Changes to a helical minibinder against an archaeal DUF2250 protein

The target was a DUF2250 domain-containing protein from Archaea, and the sequence used may be one domain of it.

Target sequence: MILKDVERRILFRIIRHGRICESGRHISLEDLLKGMRSHQIGEYKDAVEDLCQKGYLGKMKKQDRMDYCIYKDMMEEVIPILQEDEKYARFFAVKIL

Starting minibinder, 83 residues: QTLEALKKVIEAQKAIIAEAREIVKNKKNPEEGLALYDEHRGLGEDVSDSIKDPELKKAFLKEQAKLNREMRALGNQIEKLQQ

The predicted pose of the binder on its target:
């Protein structure tokens, strides 16, 4: 599995928020993209929709908006990739002390 | 679960994916796509729970994730044909 930087960021944010399709938890596009620079929003929005089309993410219509989730099997495949990425690795470490 | 039993599950799921790909390619009989999706999911359900060898279980789950993603993508394409 090869993930672009944009895809890794989106997947990390969904996983961090615990939005797993099988558990019925979703996140709005607005919350998913919160804090991203305005010139990047279009690229990230397109990447979210592409990940849905390819079967990584699910979506659910709520109150005339689309909310998103990650499938458990995709989360389990993605976590090791993020653990090897220096930008994300510290968020998956188990604290011993 | 034996290695042969796990291979049979994977082979059956791949056959379903091939059938779903023909629906998308030919744009015919998309109504059958829901049955194919359900059949694919059912074949893999709870199979990994019976795998005792941790390396075999990990390899099986990795292949299941790949096949499940492909089937979900095909299901999305088939749904578009029904619109």
């Amino acid at each position: 599995m090869i993930l672009k930087d944009v895809e890794r960021r989106i997947l990390f944010r969904i996983i961090r928020h615990g939005r797993i399709c099988e558990s019925g938890r979703h996140i709005s596009l607005e919350d998913l993209l919160k804090g991203m620079r305005s010139h990047q929003i279009g690229e990230y929005k397109d990447a979210v929709e592409d990940l849905c089309q390819k079967g990584y993410l699910g979506k659910m219509k709520k109150q005339d908006r689309m909310d998103y989730c990650i499938y458990k099997d995709m989360m389990e495949e993605v976590i090791p990739i993020l653990q090897e990425d220096e930008k994300y690795a510290r968020f998956f470490a188990v604290k011993i002390l | 679960q034996t290695l042969e039993a796990l291979k049979k599950v994977i082979e059956a799921q791949k056959a379903i994916i091939a059938e779903a790909r023909e629906i998308v390619k030919n744009k015919k009989n998309p109504e059958e796509g829901l049955a194919l999706y359900d059949e694919h999911r059912g074949l893999g359900e709870d199979v990994s729970d019976s795998i005792k060898d941790p390396e075999l279980k990990k390899a099986f789950l990795k292949e299941q994730a790949k096949l499940n993603r492909e089937m979900r993508a095909l299901g999305n394409q088939i749904e578009k044909l029904q619109q």

The site on the target comprised the helical residues Cys52, Gln53, Lys54, Asp73, Met74 and Glu77, together with the loop residues Gly55, Tyr56 and Tyr71. The binder met it with helix 3, through Ala65, Asn68, Arg69, Arg72, Ala73 and Asn76. All structures and binding outcomes here were computed, not measured. Each trial was built on and compared with the parent sequence, meaning the best design up to that point.

Trial 1 combined R69N and K80L. Binder Arg69 had rested against target Gly55, Tyr56 and Met74, while binder Lys80 only grazed target Gln53. The pair was predicted to destabilize the complex greatly. The model found no reliable binding arrangement. Asparagine may have been too short to cover the surface that arginine reached, though the two changes were not separated.

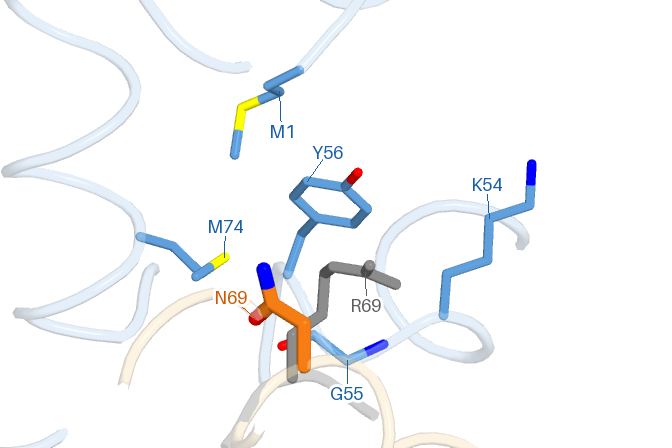
R69N overlaid on the parent pose near target Gly55, Tyr56 and Met74, with the old side chain gray, the new one orange and target residues blue. Each close-up shows one of several predicted models, with close polar atoms joined by dashes; a bond that most other predictions lack is treated as absent in the text.

Trial 2 made K62E, R69E and N76S. Binder Lys62 had brushed target Glu77, Arg69 had covered the target's Tyr56 patch, and Asn76 had hydrogen-bonded to the backbone of target Cys52. By the model, the variant was far less likely to bind, and its placement was uncertain. New negative charges near target Asp73 and Glu77 could have been repelled, and serine may have fallen short of the backbone.

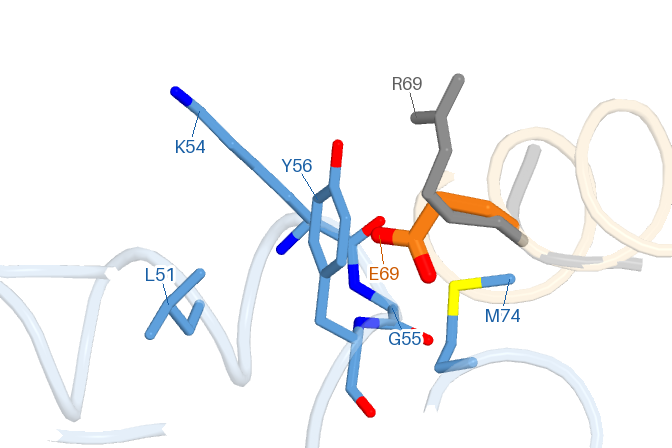
R69E overlaid on the parent pose near target Lys54, Gly55, Tyr56 and Met74.

Trial 3 joined A65I to R69L and N76S. Binder Ala65 had sat against target Asp73 and Glu77, one helical turn from Arg69. A large destabilization was predicted, with no dependable pose. Isoleucine may have crowded the acidic pair, and leucine lacked arginine's reach and charge, but no single change could be blamed.

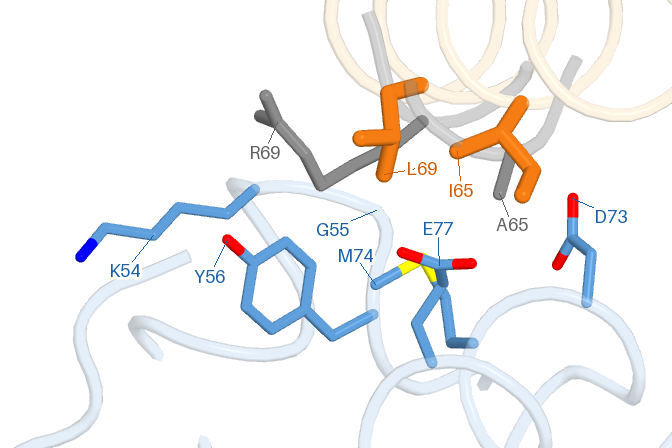
R69L and A65I with target Gly55, Tyr56, Asp73, Met74 and Glu77.

Trial 4 paired A73S with K80Y. Binder Ala73 had leaned on target Lys54, and Lys80 had lain at the edge of target Gln53. The model rated this variant less likely to bind. It could not be placed with confidence, so contacts did not show whether the added hydroxyl at 73 or the ring at 80 was responsible.

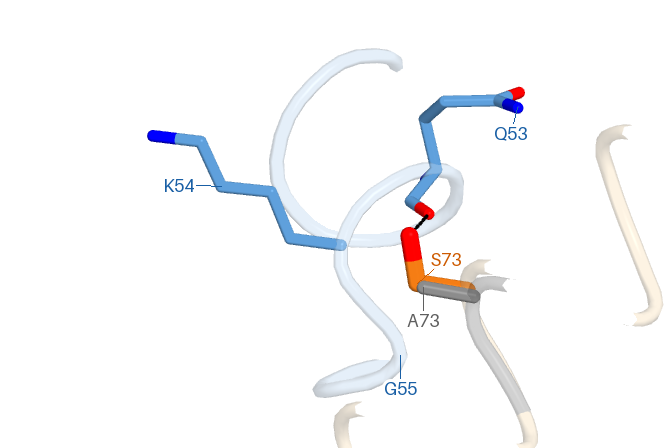
A73S beside target Gln53, Lys54 and Gly55.

Trial 5 tested R69F alone, replacing the arginine that lay across target Gly55, Tyr56 and Met74. The change was predicted to destabilize the complex and left the pose unresolved. A phenyl ring can pack well against tyrosine and methionine, so the loss suggested that arginine's flexible reach or polar tip also mattered.

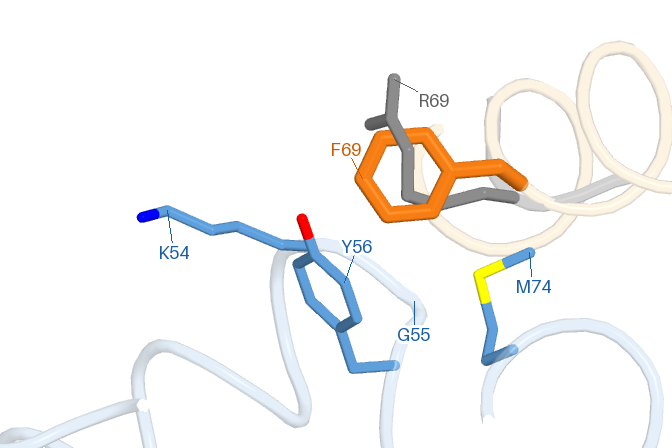
R69F beside target Lys54, Gly55, Tyr56 and Met74.

Trial 6 introduced K62Y, R69K and Q77L. On either side of Arg69, binder Lys62 and Gln77 had made glancing contact with target Glu77 and Gln53, respectively. Binding became less likely, by the model. Binder Tyr62 packed against target Glu77, Lys69 retained the contacts with target Gly55, Tyr56 and Met74, and Leu77 stayed marginal. These contacts did not explain the loss, although lysine may have been an imperfect substitute for arginine's flat guanidinium group.

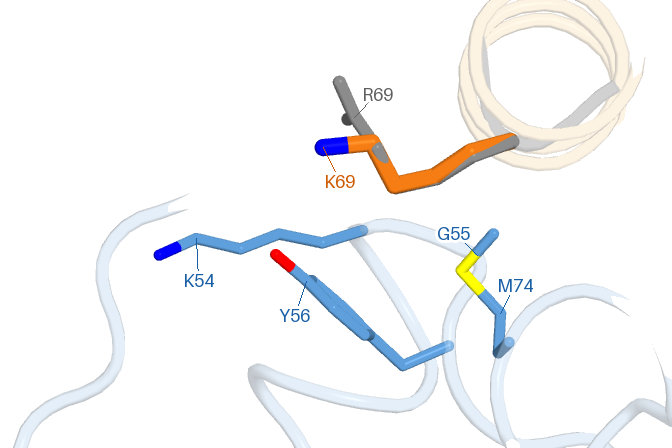
R69K beside target Lys54, Gly55, Tyr56 and Met74.

Trial 7 made R69V, A73Y and Q77Y, at binder positions that had covered the target's Tyr56 patch, touched its Lys54 and skimmed its Gln53. The set was predicted to destabilize the complex severely, and no trustworthy pose emerged. Short, branched valine may have left the patch bare, while the tyrosines added bulk farther along the helix.

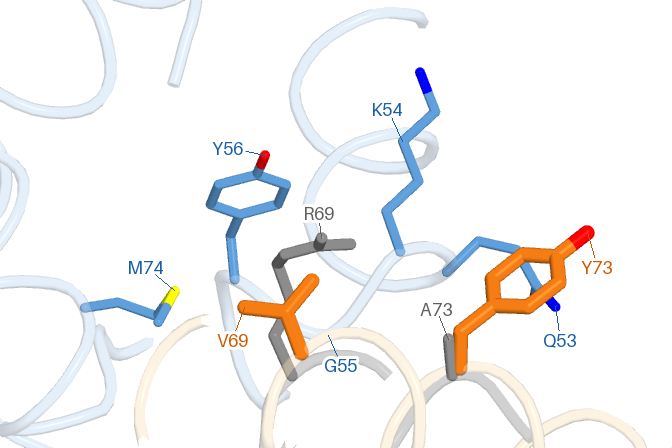
R69V and A73Y overlaid on the parent pose near target Gln53, Lys54, Tyr56 and Met74.

Trial 8 combined A65V and A73Y. The binder's Ala65 had fitted against target Asp73 and Glu77, and its Ala73 against target Lys54. The variant was much less likely to bind, by the model, and had no settled position. One or both larger side chains may have held the helix away from the target.

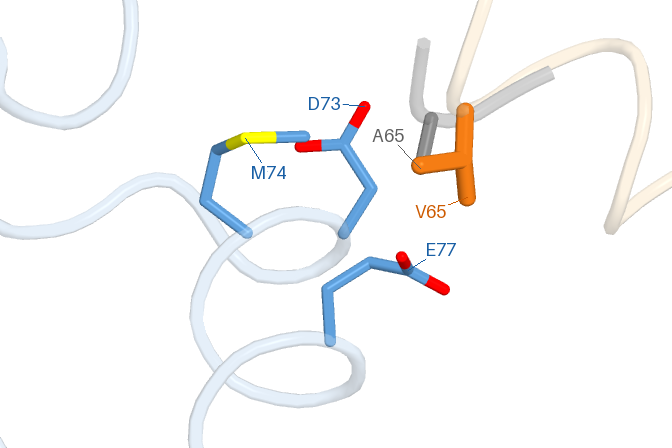
A65V beside target Asp73, Met74 and Glu77.

Trial 9 made the single change R69T, again at the contact with target Gly55, Tyr56 and Met74. It was predicted to destabilize the complex greatly, with no reliable pose. Threonine is short and a poor helix former. Since the milder losses at this position had come with phenylalanine and lysine, side-chain reach seemed important. The starting design remained the parent sequence.

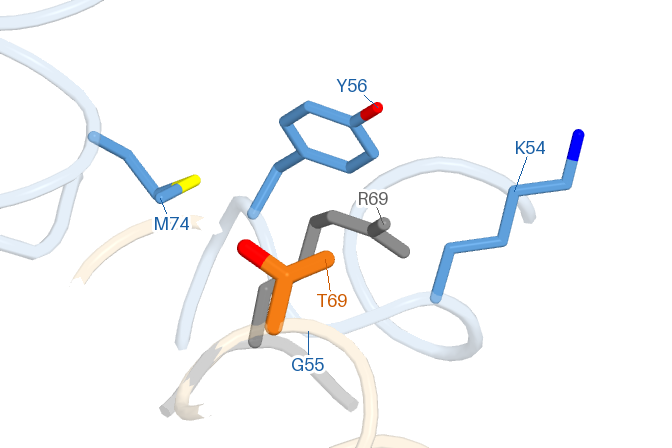
R69T overlaid on the parent pose near target Gly55, Tyr56 and Met74.

Trial 10 brought together K7E, Y37K and A73E. Binder Lys7 in helix 1 and Tyr37 in helix 2 had no persistent target contact, whereas Ala73 touched target Lys54. The set was predicted to stabilize the complex, and the variant became the parent sequence. Binder Glu73 still lay against target Lys54. Elsewhere on the binder, Lys62 gained a salt bridge to target Glu77, and Arg69 and Asn76 gained hydrogen bonds to the backbone of target Lys54 and Gln53, respectively. A negative charge beside the target lysine may have helped seat the helix, but the distant changes could also have contributed.

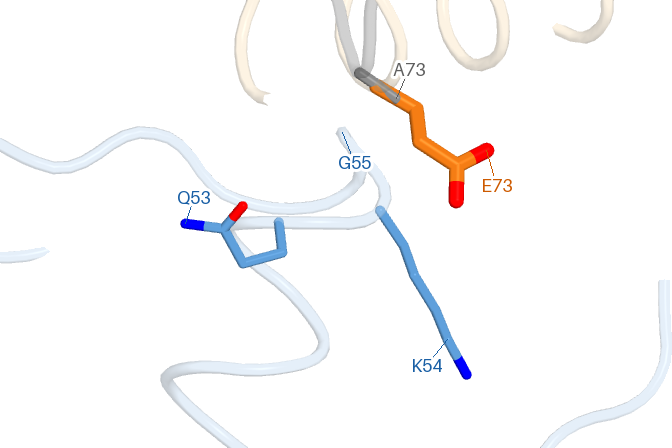
A73E beside target Gln53, Lys54 and Gly55.

Trial 11 tested K25A in helix 1, where binder Lys25 made no lasting contact with the target. Predicted stability was essentially unchanged, and the parent sequence was retained. Alanine did not engage the target either, consistent with a position that mattered little to the interface.

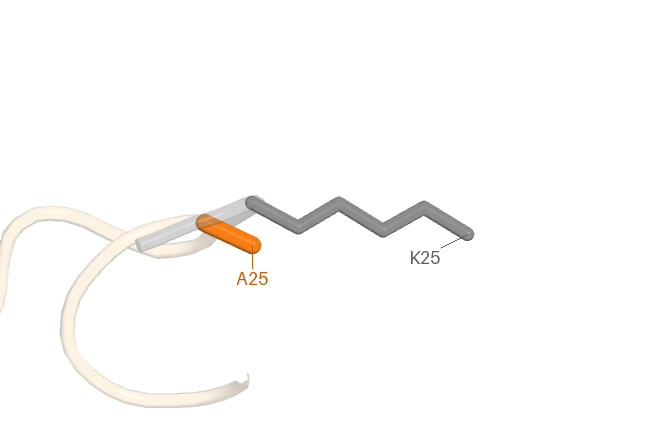
K25A on the binder, with no target residue near enough to draw.

Trial 12 reversed a charge in helix 2 with E32K. Binder Glu32 had no regular partner on the target. The model rated the variant more likely to bind, and the change was carried forward. Lys32 also lacked a partner, so contacts did not explain the gain. An effect on the binder's own charge balance was one possibility.

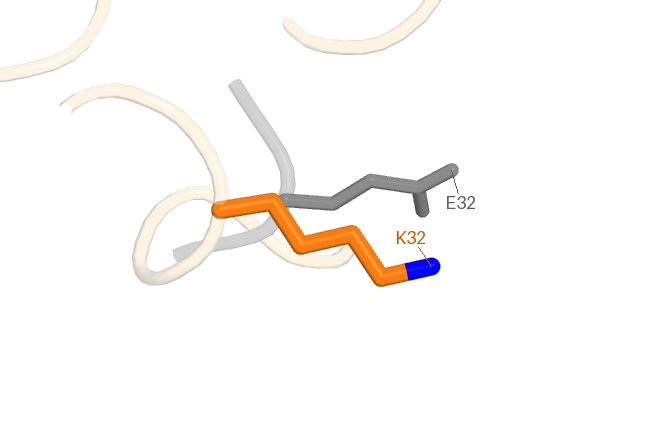
E32K on the binder, with no target residue near enough to draw.

Trial 13 paired A5G with K62H. Binder Ala5 in helix 1 lay outside the interface, and Lys62 formed the salt bridge with target Glu77. The pair was predicted to stabilize the complex, and both changes entered the parent sequence. Binder His62 hydrogen-bonded to target Glu77 and packed against it, while Gly5 stayed uninvolved. The compact polar ring may have fitted better than a flexible lysine, though its effect was not isolated.

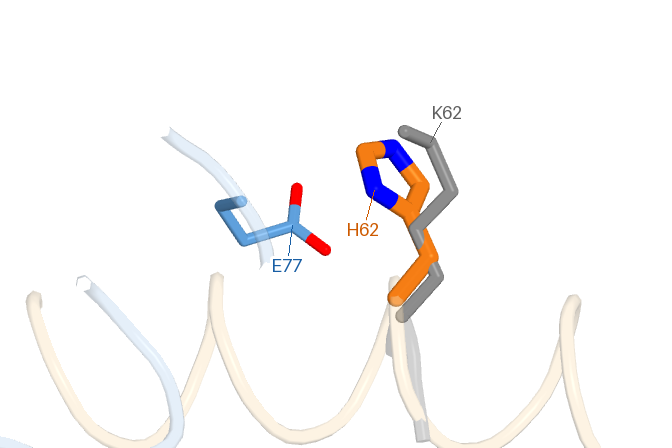
K62H beside target Glu77.

Trial 14 combined two reversions, H62K and E73A, with N76P. Binder His62 had engaged target Glu77, Glu73 had touched target Lys54, and Asn76 had bonded to the backbone of target Cys52 and Gln53. By the model, binding became far less likely, and no pose was convincing. Proline cannot donate those hydrogen bonds and tends to break helices, making it a plausible cause alongside the reversions.

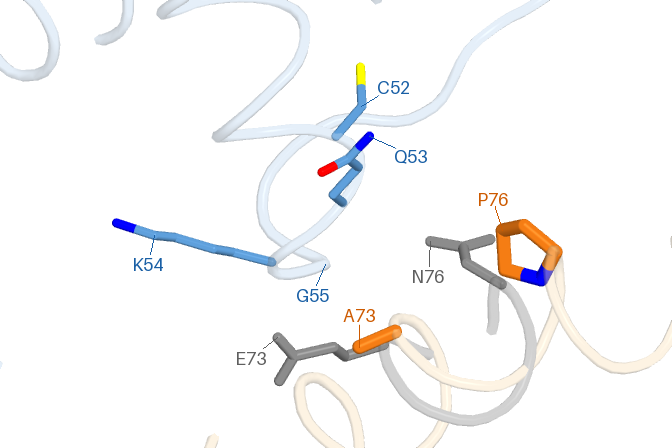
E73A and N76P with target Cys52, Gln53, Lys54 and Gly55.

Trial 15 tested R72K alone. Binder Arg72 had hydrogen-bonded to the backbone of target Gly55, lain against target Tyr71 and formed a salt bridge with target Asp73. The change was predicted to destabilize the complex sharply, and the binder could no longer be placed reliably. Positive charge alone was apparently insufficient, probably because lysine's amine could not span the partners that the broad guanidinium group reached.

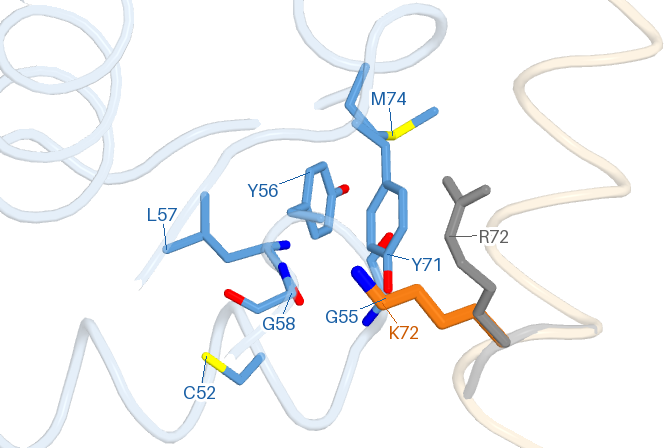
R72K overlaid on the parent pose near target Gly55, Tyr56, Tyr71 and Met74.

Trial 16 made E73Q and N76Y, at the binder's contacts with target Lys54 and with the backbone of target Cys52 and Gln53. The variant was less likely to bind, by the model, and was not kept. Binder Gln73 still touched target Lys54. Binder Tyr76 hydrogen-bonded to target Glu49 but only packed against Cys52 and Gln53. The binder's Arg69 and Arg72 gained packing with target Lys54 and Gly55, respectively, while its His62 lost packing with target Glu77 and its Lys80 lost a hydrogen bond that the parent sequence made to target Gln53. The new contacts seemingly did not make up for the lost ones or the removed charge.

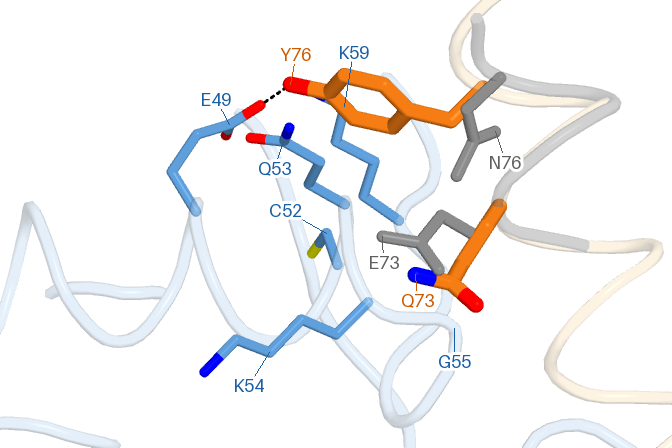
N76Y and E73Q with target Glu49, Cys52, Gln53 and Lys54.

The best design was that of trial 13, carrying A5G, K7E, E32K, Y37K, K62H and A73E. By the model, it was far more likely to bind than the starting design, and its interface was predicted with confidence.

Final sequence: QTLEGLEKVIEAQKAIIAEAREIVKNKKNPEKGLALKDEHRGLGEDVSDSIKDPELKKAFLHEQAKLNREMRELGNQIEKLQQ

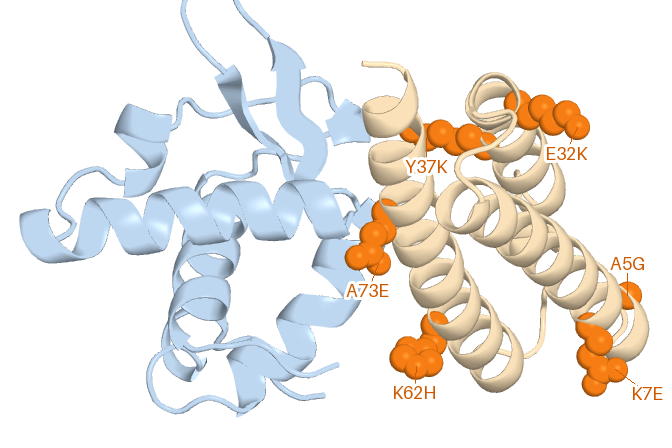
The whole final complex, with the target pale blue, the binder pale orange and side chains that differ from the start as orange spheres.

For this target, the predictions favored a largely polar helical face that bonded to exposed backbone and complemented nearby charges. The clearest evidence supported arginine at binder positions 69 and 72. Arg69 covered target Gly55, Tyr56 and Met74 and bonded to the Lys54 backbone, while Arg72 linked target Gly55, Tyr71 and Asp73. Combined changes gave more tentative support to a small alanine at binder position 65, histidine at 62 facing target Glu77, glutamate at 73 facing target Lys54, and asparagine at 76 for the backbone of target Cys52 and Gln53. Binder Asn68, never varied, hydrogen-bonded to target Asp73, and binder Lys80 did so to target Gln53. The predictions disfavored replacing either arginine, even with lysine at 72, as well as variants with bulky or branched hydrophobic residues at 65 or 73, or with serine, proline or tyrosine at 76.